# Side-chain changes in a minibinder against a putative quinol monooxygenase

The site considered here, on a putative quinol monooxygenase from Sphingomonadales, poses a mixed chemical problem. Its β-strands present nonpolar side chains alongside backbone groups that can form hydrogen bonds, and acidic residues lie nearby. A helical binder must cover the greasy surface while accommodating these polar groups. Every structure and binding outcome described here comes from computation, and none from measurement.

Target sequence: MAALGKIMEEEHPHYGLIGQIIAQPGQRAALAAILTESRARMPGNFVYLVGEDTANPDALWVVELWADRQAHAASLDLPQVAAAIDRGRPLIAGFGTRAEFTPVIDAPA

Starting binder, 75 residues: SERTRRDFRAAHRRGEAIVRELGFSESDIRLTLRNFRIVFEAKLKNGVTSLISSEDALMKVFEQVLASVKRYLAQ

Predicted structure:
């Protein structure tokens, strides 16, 4: 039963994050580069994207979709992720909006 | 807004055409478009409207989602 149900289900993310990172003045592009460089080989990561806010020149938006909360938590122990966090930390002035969510799949129109 | 959702539907149609031209399987097309919709709704709900303010802005979001899906599929 469980194996058959698993075969019939398509892969999709069950855990999402969206957050705003405020860069130190003049450092947004450098911070964005560090964040995007660290994304290879993150098991269970469906989406990791960084966008530059058009209204606030210091703000970045990060959207992440993961297989589950555990996959996201495990990613924080990856050496490349830890290194990127260390390199990026001095370029961060603060944080804005942060939300965790469960993606809705096949929502009605 | 209704305009924002119309722009999303247009970008969604364009994105689907792109992934079909790239030769994605039906399941990979659904994965890509689902992730695109999830990202759009997350941005909309959290007030990140400047990054989804037009069809062209949404196509940039789509390209980022596509790049992420390609990385996922390569694992």
């Amino acid at each position: 039963m469980a194996a058959l149900g698993k075969i019939m289900e398509e892969e999709h993310p069950h855990y999402g994050l969206i957050g705003q990172i405020i860069a130190q003045p003049g450092q947004r592009a450098a911070l964005a580069a560090i964040l995007t460089e660290s994304r290879a080989r993150m098991p269970g990561n469906f989406v990791y994207l960084v966008g530059e806010d058009t209204a606030n020149p210091d703000a970045l938006w990060v959207v992440e979709l993961w297989a589950d909360r555990q996959a996201h938590a495990a990613s924080l122990d990856l050496p490349q992720v830890a290194a990127a966090i260390d390199r990026g930390r001095p370029l961060i002035a603060g944080f804005g909006t942060r939300a965790e969510f469960t993606p809705v799949i096949d929502a009605p129109a | 807004s209704e305009r924002t959702r119309r722009d999303f539907r247009a970008a969604h149609r364009r994105g689907e055409a792109i992934v079909r031209e790239l030769g994605f399987s039906e399941s990979d097309i659904r994965l890509t478009l689902r992730n695109f919709r999830i990202v759009f709704e997350a941005k909309l709900k959290n007030g990140v409207t400047s990054l989804i303010s037009s069809e062209d802005a949404l196509m940039k979001v789509f390209e980022q989602v596509l790049a992420s899906v390609k990385r996922y599929l390569a694992q």

The binder meets the target through helix 2, helix 3 and the loop between them. Each variant is made from the best design so far and compared with it. All changes are in the binder.

## Contacts with target Phe46 and Ile18

Variant 1 combines L31Y and N46S in helix 2, where Leu31 lies against target Phe46 and Asn46 against target Ile18. Predicted binding is greatly reduced, and the starting design is kept. No reliable bound arrangement emerges. Tyrosine may crowd its neighbors, or serine may be too short to cover the isoleucine, but the two effects cannot be separated.

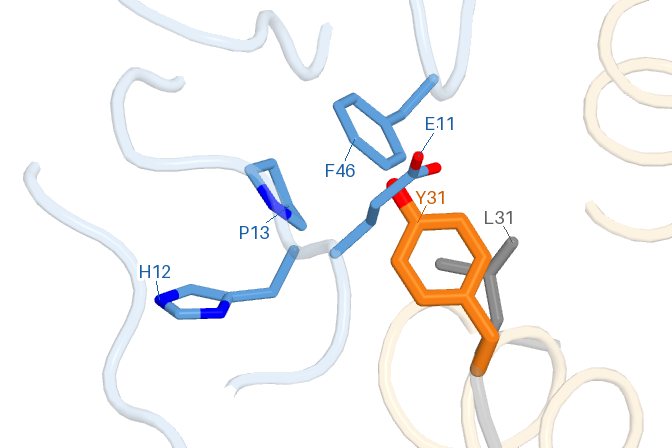
L31Y, overlaid on the earlier pose near target Glu11, His12, Pro13 and Phe46, with the old side chain in gray, the new one in orange and target residues in blue. Each close-up shows one of several predicted models, with close polar atoms joined by dashes; some don't hold up in repeat predictions, and the text doesn't count them.

Variant 2 makes the single change N46E, again at the residue touching target Ile18. It is predicted to weaken binding sharply and is discarded. The binder has no dependable placement, possibly because a carboxylate is costlier than a neutral amide to shield from water beside a nonpolar side chain.

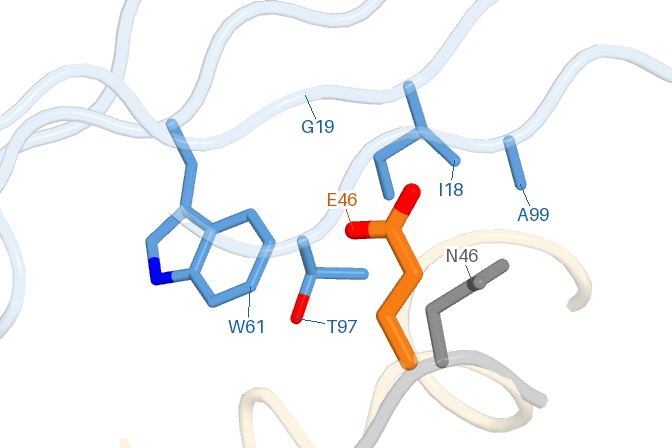
N46E, overlaid on the earlier pose near target Ile18, Trp61 and Ala99.

## Helix 3 and the edge of the target's sheet

Variant 3 introduces D56E in helix 3, where Asp56 makes no persistent contact with the target. Predicted binding is improved, and this becomes the best design so far. Glu56 also stays clear of the target, so contacts do not explain the gain. Glutamate favors helices more than aspartate does and may steady the binder itself.

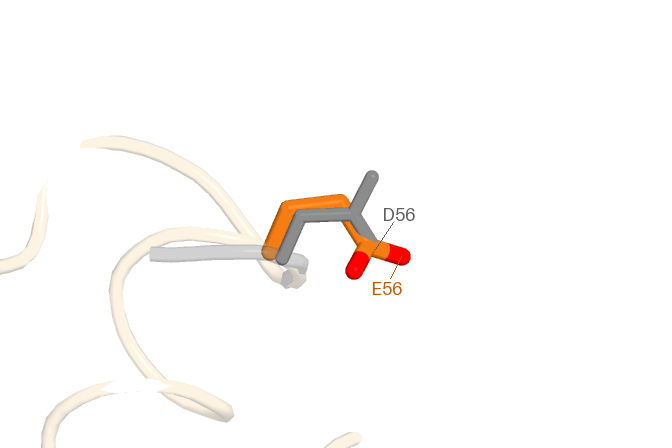
D56E, with no target residue close enough to be drawn.

Variant 4 pairs R37E with Q64E. Arg37 has no regular target partner, while Gln64 rests against target Leu49 and hydrogen-bonds to the backbone of target Val50. The pair is predicted to impair binding severely and is dropped. The binder shifts, neither glutamate holds a contact, and binder Val39 and Leu51 lose target Val63 and Trp61, respectively. Unlike glutamine, a charged glutamate cannot donate a side-chain hydrogen bond, which may matter here, as may the added negative charge facing an acidic target.

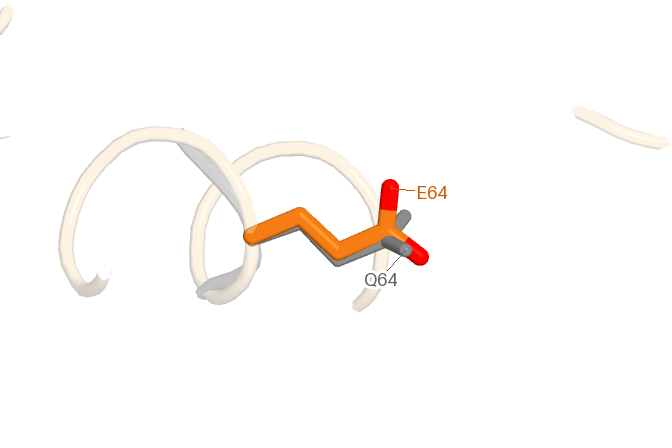
Q64E, with the old binder overlaid on the new pose and no target residue close enough to be drawn.

## The middle of helix 2

Variant 5 carries R37K and I38T. Arg37 lacks a steady contact, whereas Ile38 sits among target Pro13, Leu65 and Pro103. Predicted binding is much reduced, so neither change is kept. The complex cannot be modelled with confidence. A small, polar threonine in that nonpolar hollow seems the likelier cause, although it is not tested alone.

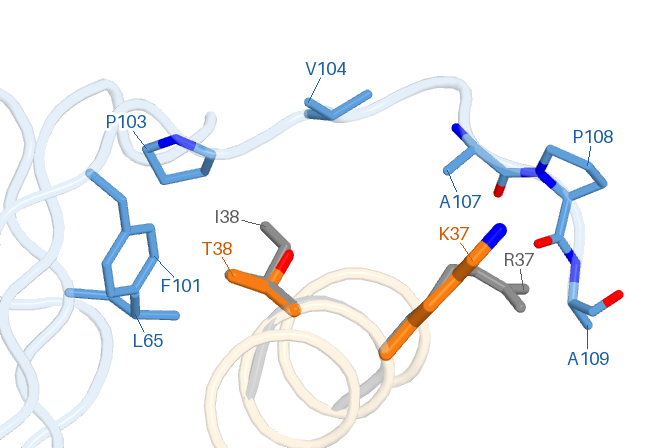
I38T and R37K, overlaid on the earlier pose near target Leu65, Phe101, Pro103 and Val104.

In variant 6 the changes are L31E and R34L. Leu31 touches target Phe46, and Arg34 forms a salt bridge with target Glu10 while lying along target Ile105. This variant is predicted to weaken binding greatly and is set aside. No convincing pose is found. Removing a favorable charge pair and placing an acid near the target's glutamates could both contribute.

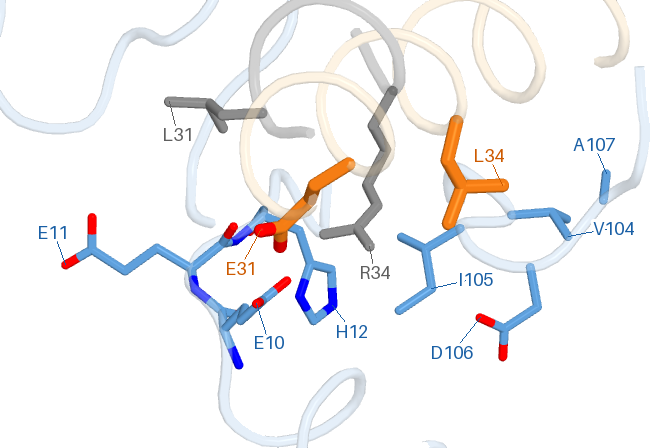
R34L and L31E, overlaid on the earlier pose near target Glu10, Glu11 and Ile105.

Variant 7 makes the change N35L, at an asparagine that contacts target Val47 and Leu65. Predicted binding is strongly reduced, and Asn35 stays. The binder finds no well-defined position. Leucine would seem to suit these nonpolar neighbors, and the contacts offer no explanation.

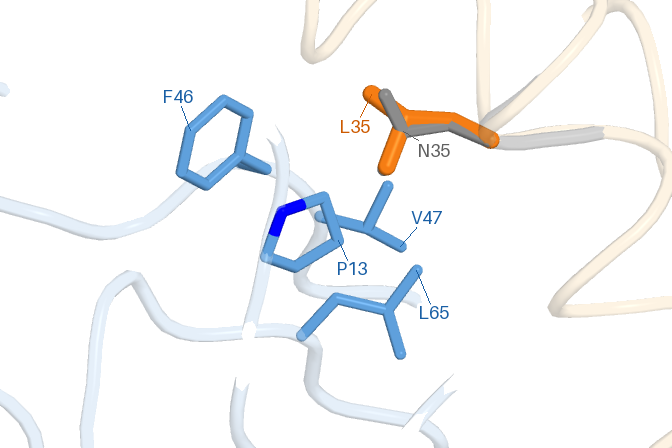
N35L, overlaid on the earlier pose near target Pro13, Phe46, Val47 and Leu65.

## The end of helix 3 and the nonpolar center

Variant 8 introduces Y72R near the end of helix 3, where Tyr72 hydrogen-bonds to target Glu11 and leans on target Phe46. The change is predicted to impair binding substantially and is not adopted. Arg72 still touches the phenylalanine but makes no bond to the glutamate. In this setting, the flexible side chain apparently gives up the ring's polar contact without replacing it.

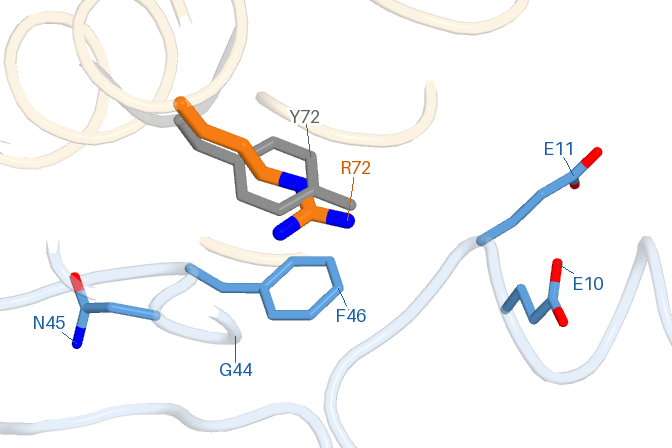
Y72R beside target Glu10, Glu11, Asn45 and Phe46.

Variant 9 joins A42M to Y72D. Ala42 faces target Phe101, and Tyr72 spans target Glu11 and Phe46. Predicted binding is again greatly reduced, and both changes are discarded. There is no trustworthy pose to inspect. Aspartate could repel the target's glutamate, and methionine may not fit the space that alanine occupies.

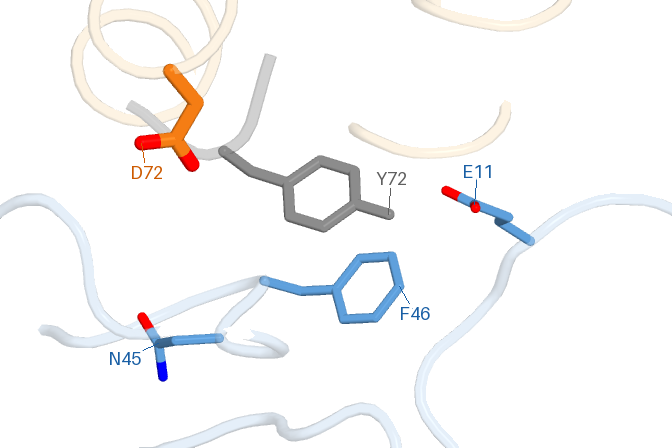
Y72D, overlaid on the earlier pose near target Glu11, Asn45 and Phe46.

Variant 10 makes the change N35I, replacing the asparagine next to target Val47 and Leu65. It is predicted to weaken binding markedly and is not kept. Ile35 touches target Phe46 and Leu65 but no longer Val47. Binder Tyr72 gains packing against target Glu11, while binder Ser68 loses its hydrogen bond to the backbone of target Tyr48. The β-branched side chain may disturb how the two helices sit on the sheet.

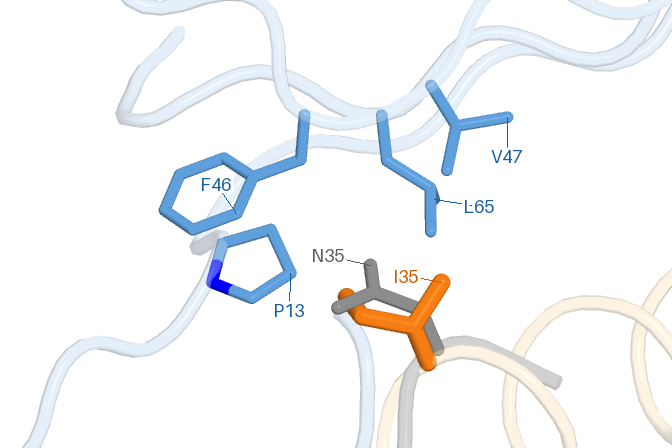
N35I beside target Pro13, Phe46, Val47 and Leu65.

Variant 11 combines V39T and V48F. Val39 in helix 2 meets target Val63, and Val48 in the loop meets target Trp61. A large reduction in binding is predicted, so both valines remain. The binder cannot be placed reliably. A hydroxyl in the nonpolar center or an oversized ring in the loop could be responsible.

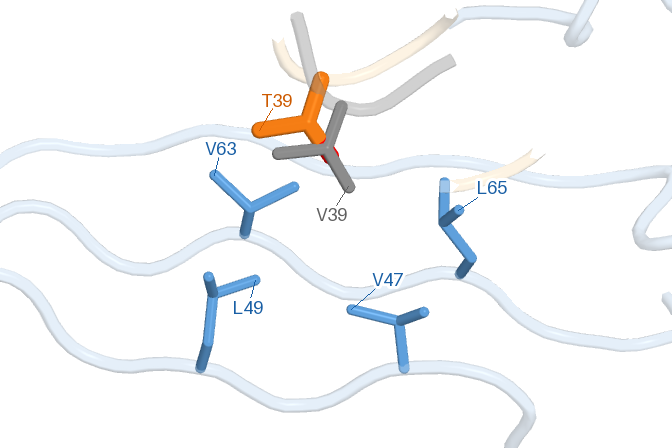
V39T, overlaid on the earlier pose near target Val47, Leu49, Val63 and Leu65.

Variant 12 pairs K43L with Y72R. Lys43 only grazes target Ile18 and Val63, while Tyr72 has its hydrogen bond to target Glu11 and its contact with Phe46. Together the changes are predicted to strengthen binding, and both enter the best design so far. Leu43 settles against target Val63, and Arg72 now forms a salt bridge with target Glu11 while retaining Phe46. Binder Val39 gains target Val47 and Leu65, and binder Ser50 gains target Asp53.

This variant differs from variant 8 only by K43L, so the leucine makes the difference when Arg72 is present. Removing a charge from the nonpolar surface plausibly seats the binder so that the arginine can pair. Whether Arg72 is preferable to tyrosine alongside Leu43 is untested.

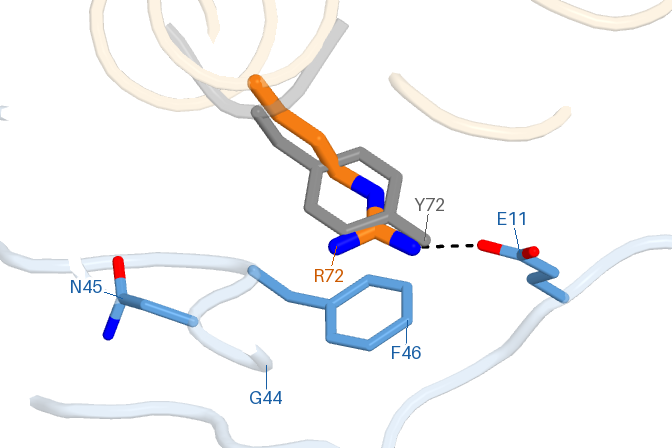
Y72R beside target Glu11, Gly44, Asn45 and Phe46.

## The connecting loop and its flanking helices

Variant 13 carries L51Q and V61Y. Leu51 in the loop covers target Gly51 and Trp61, and Val61 in helix 3 touches target Leu49. Predicted binding is heavily reduced, and the variant is dropped. Gln51 keeps the tryptophan and hydrogen-bonds to the backbone of target Glu52, but leaves the glycine. Tyr61 still meets target Leu49, while binder Ser50 loses its packing against target Asp53. The new hydrogen bond may not repay the lost nonpolar cover, though the bulkier tyrosine could also be at fault.

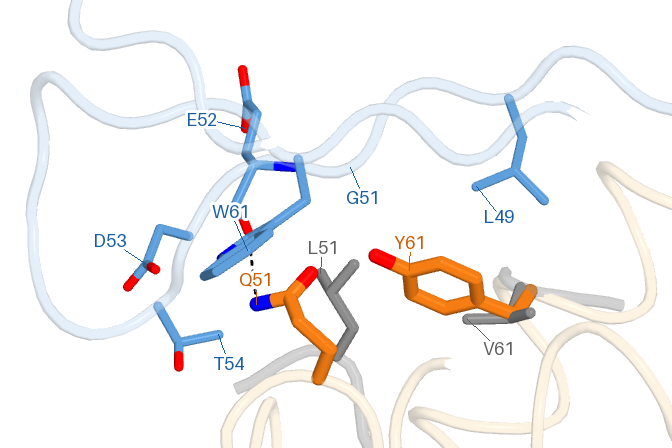
L51Q and V61Y beside target Leu49, Gly51, Glu52, Asp53 and Trp61.

Variant 14 combines I38W and R72E. Ile38 contacts target Pro13, Leu65, Pro103 and Ile105, and Arg72 engages target Glu11 and Phe46. The pair is predicted to impair binding greatly and is not retained. Trp38 loses target Ile105 but reaches His12 and Val104, hydrogen-bonding to the latter's backbone. Glu72 abandons both partners and merely brushes target Met42 and Asn45, and binder Arg34 loses target Ile105. Charge reversal beside target Glu11 is a likely cost, which leaves the tryptophan's own effect unclear.

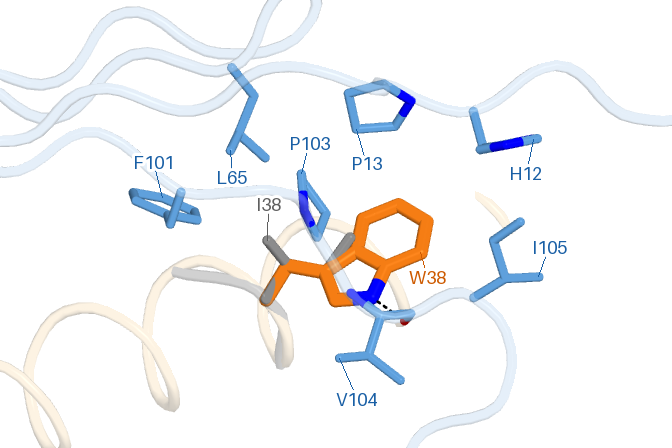
I38W beside target His12, Pro13, Leu65, Pro103, Val104 and Ile105.

Variant 15 restores two starting residues through L43K and E56D. Leu43 lies against target Val63, and Glu56 has no lasting target contact. Predicted binding is reduced by a wide margin, so Leu43 and Glu56 stay. Lys43 still reaches the valine, and Asp56 makes no steady contact. Binder Ser50 loses its hold on target Asp53, and at target Leu49, binder Val39 and Val65 replace Val61. The result agrees with variants 3 and 12, and suggests that a lysine can touch this surface without suiting it.

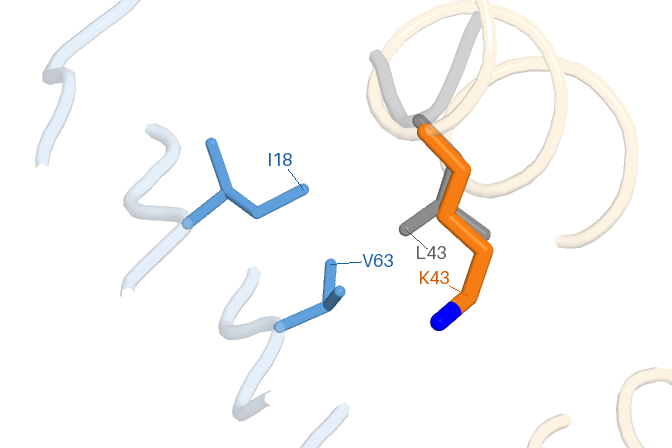
L43K beside target Ile18 and Val63.

## Position 35 and the rim of the interface

Variant 16 pairs N35L with Q64Y. Asn35 now touches target Val47, and Gln64 contacts target Leu49 and the backbone of Val50. Predicted binding is essentially unchanged, and the best design so far is retained. Leu35 spreads across target Pro13, Phe46 and Val47. Tyr64 preserves the glutamine's interactions and adds packing against target Val50, while binder Arg34 loses target Ile105. The changes may each be neutral or may offset one another.

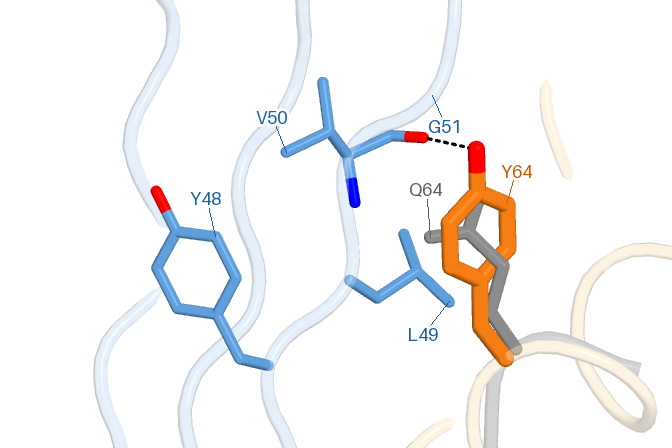
Q64Y beside target Tyr48, Leu49, Val50 and Gly51.

Variant 17 combines S27R and N35L. Ser27 makes only glancing contact with target Glu10, and Asn35 rests against target Val47. Predicted binding is improved, making this the best design so far. Leu35 again covers target Pro13, Phe46 and Val47, whereas Arg27 has no stable partner. Binder Ser50 gains hydrogen bonds to the side chain and backbone of target Thr54, and binder Arg34 loses target Ile105.

Wider nonpolar cover and longer-range attraction between arginine and the acidic target could both help, but neither change is isolated. The contrast with variant 7 suggests that the effect of Leu35 depends on the surrounding sequence.

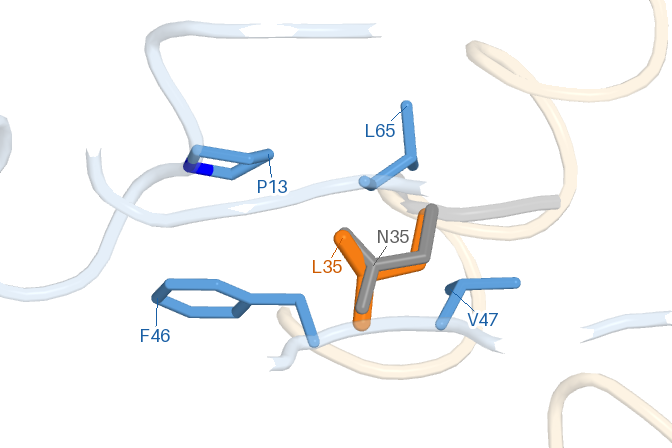
N35L beside target Pro13, Phe46, Val47 and Leu65.

Variant 18 introduces L35W and I38L. Leu35 contacts target Pro13, Phe46 and Val47, and Ile38 contacts target Leu65 and Pro103. This combination is predicted to weaken binding considerably and is discarded. Trp35 loses target Pro13, while Leu38 trades target Leu65 for His12 and Pro13. Binder Leu31 leaves target Phe46, and binder Ser50 exchanges its bonds to target Thr54 for one to Trp61. New contacts from binder Arg27 to target Glu11 and from binder Gln64 to target Arg39 apparently do not compensate. Such widespread rearrangement suggests that the new shapes alter the seating of helix 2.

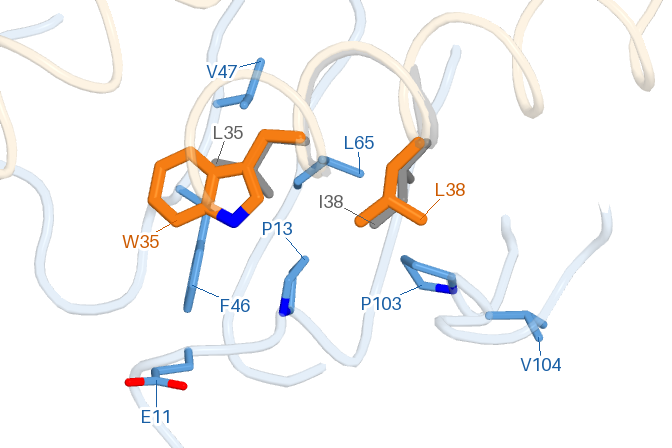
I38L and L35W beside target Pro13, Phe46, Val47, Leu65 and Pro103.

Variant 19 carries L35I and S50Y. Leu35 lies across target Pro13, Phe46 and Val47, and Ser50 hydrogen-bonds to target Asp53 and Thr54. Predicted binding is greatly reduced, and neither change is kept. Ile35 misses the proline, and Tyr50 touches the serine's partners without hydrogen-bonding to them. Binder Val39 loses target Leu65, and binder Val65 loses target Val47. Both the branched shape of isoleucine and the loss of a compact polar anchor may contribute.

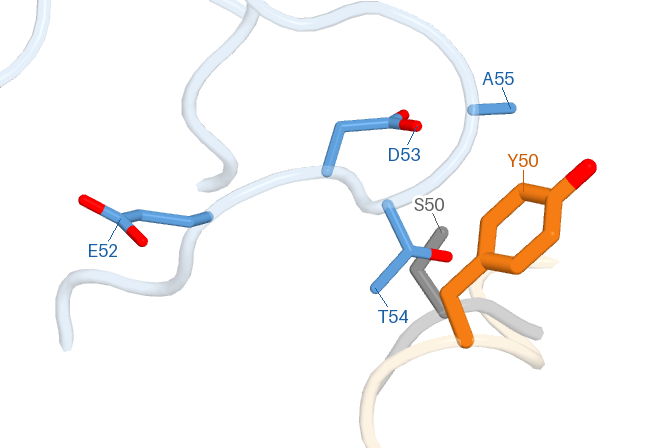
S50Y beside target Glu52, Asp53, Thr54 and Ala55.

## The assembled interface

The best design overall is variant 17, which carries S27R, N35L, K43L, D56E and Y72R. Its predicted binding is greatly improved over the starting design, and its interface is modelled with confidence.

Final binder: SERTRRDFRAAHRRGEAIVRELGFSERDIRLTLRLFRIVFEALLKNGVTSLISSEEALMKVFEQVLASVKRRLAQ

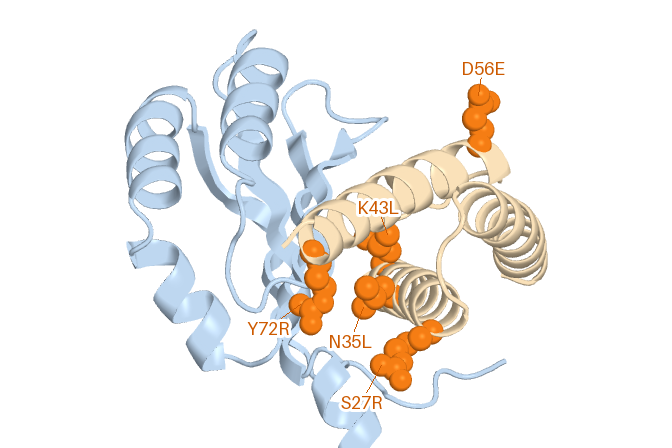
The final complex, with the target in pale blue, the binder in pale orange and the side chains that differ from the start as orange spheres.

The predictions favor a closely fitted nonpolar face on helix 2. Binder Leu31 and Leu35 cover the region around target Phe46, Ile38 meets target Leu65 and Pro103, Val39 spans target Val47, Val63 and Leu65, and the small Ala42 faces target Phe101. Leucine is preferred to lysine at binder position 43, although its own contact is not persistent in the final model. Binder Val48 and Leu51 cover target Trp61, while binder Val61 and Val65 rest on target Leu49 and Val47.

Around this center, the predictions favor well-placed polar groups. Neutral binder Asn46 lies beside target Ile18, and binder Ser50 bonds to target Asp53 and Thr54. Binder Gln64 and Ser68 bond to the backbone of target Val50 and Tyr48, and binder Arg34 and Arg72 engage target Glu11. Glutamate is favored over aspartate at binder position 56, away from the interface.

The changes to avoid, on these predictions, are acids at binder positions 31, 46, 64 and 72, threonine in the nonpolar center, isoleucine or tryptophan at position 35, and bulky rings in the loop. Most of these are seen only in paired changes, so the individual warnings are tentative. Leu35 and Arg72 are favored only in combination with other changes, so each is best judged together with the rest of the interface.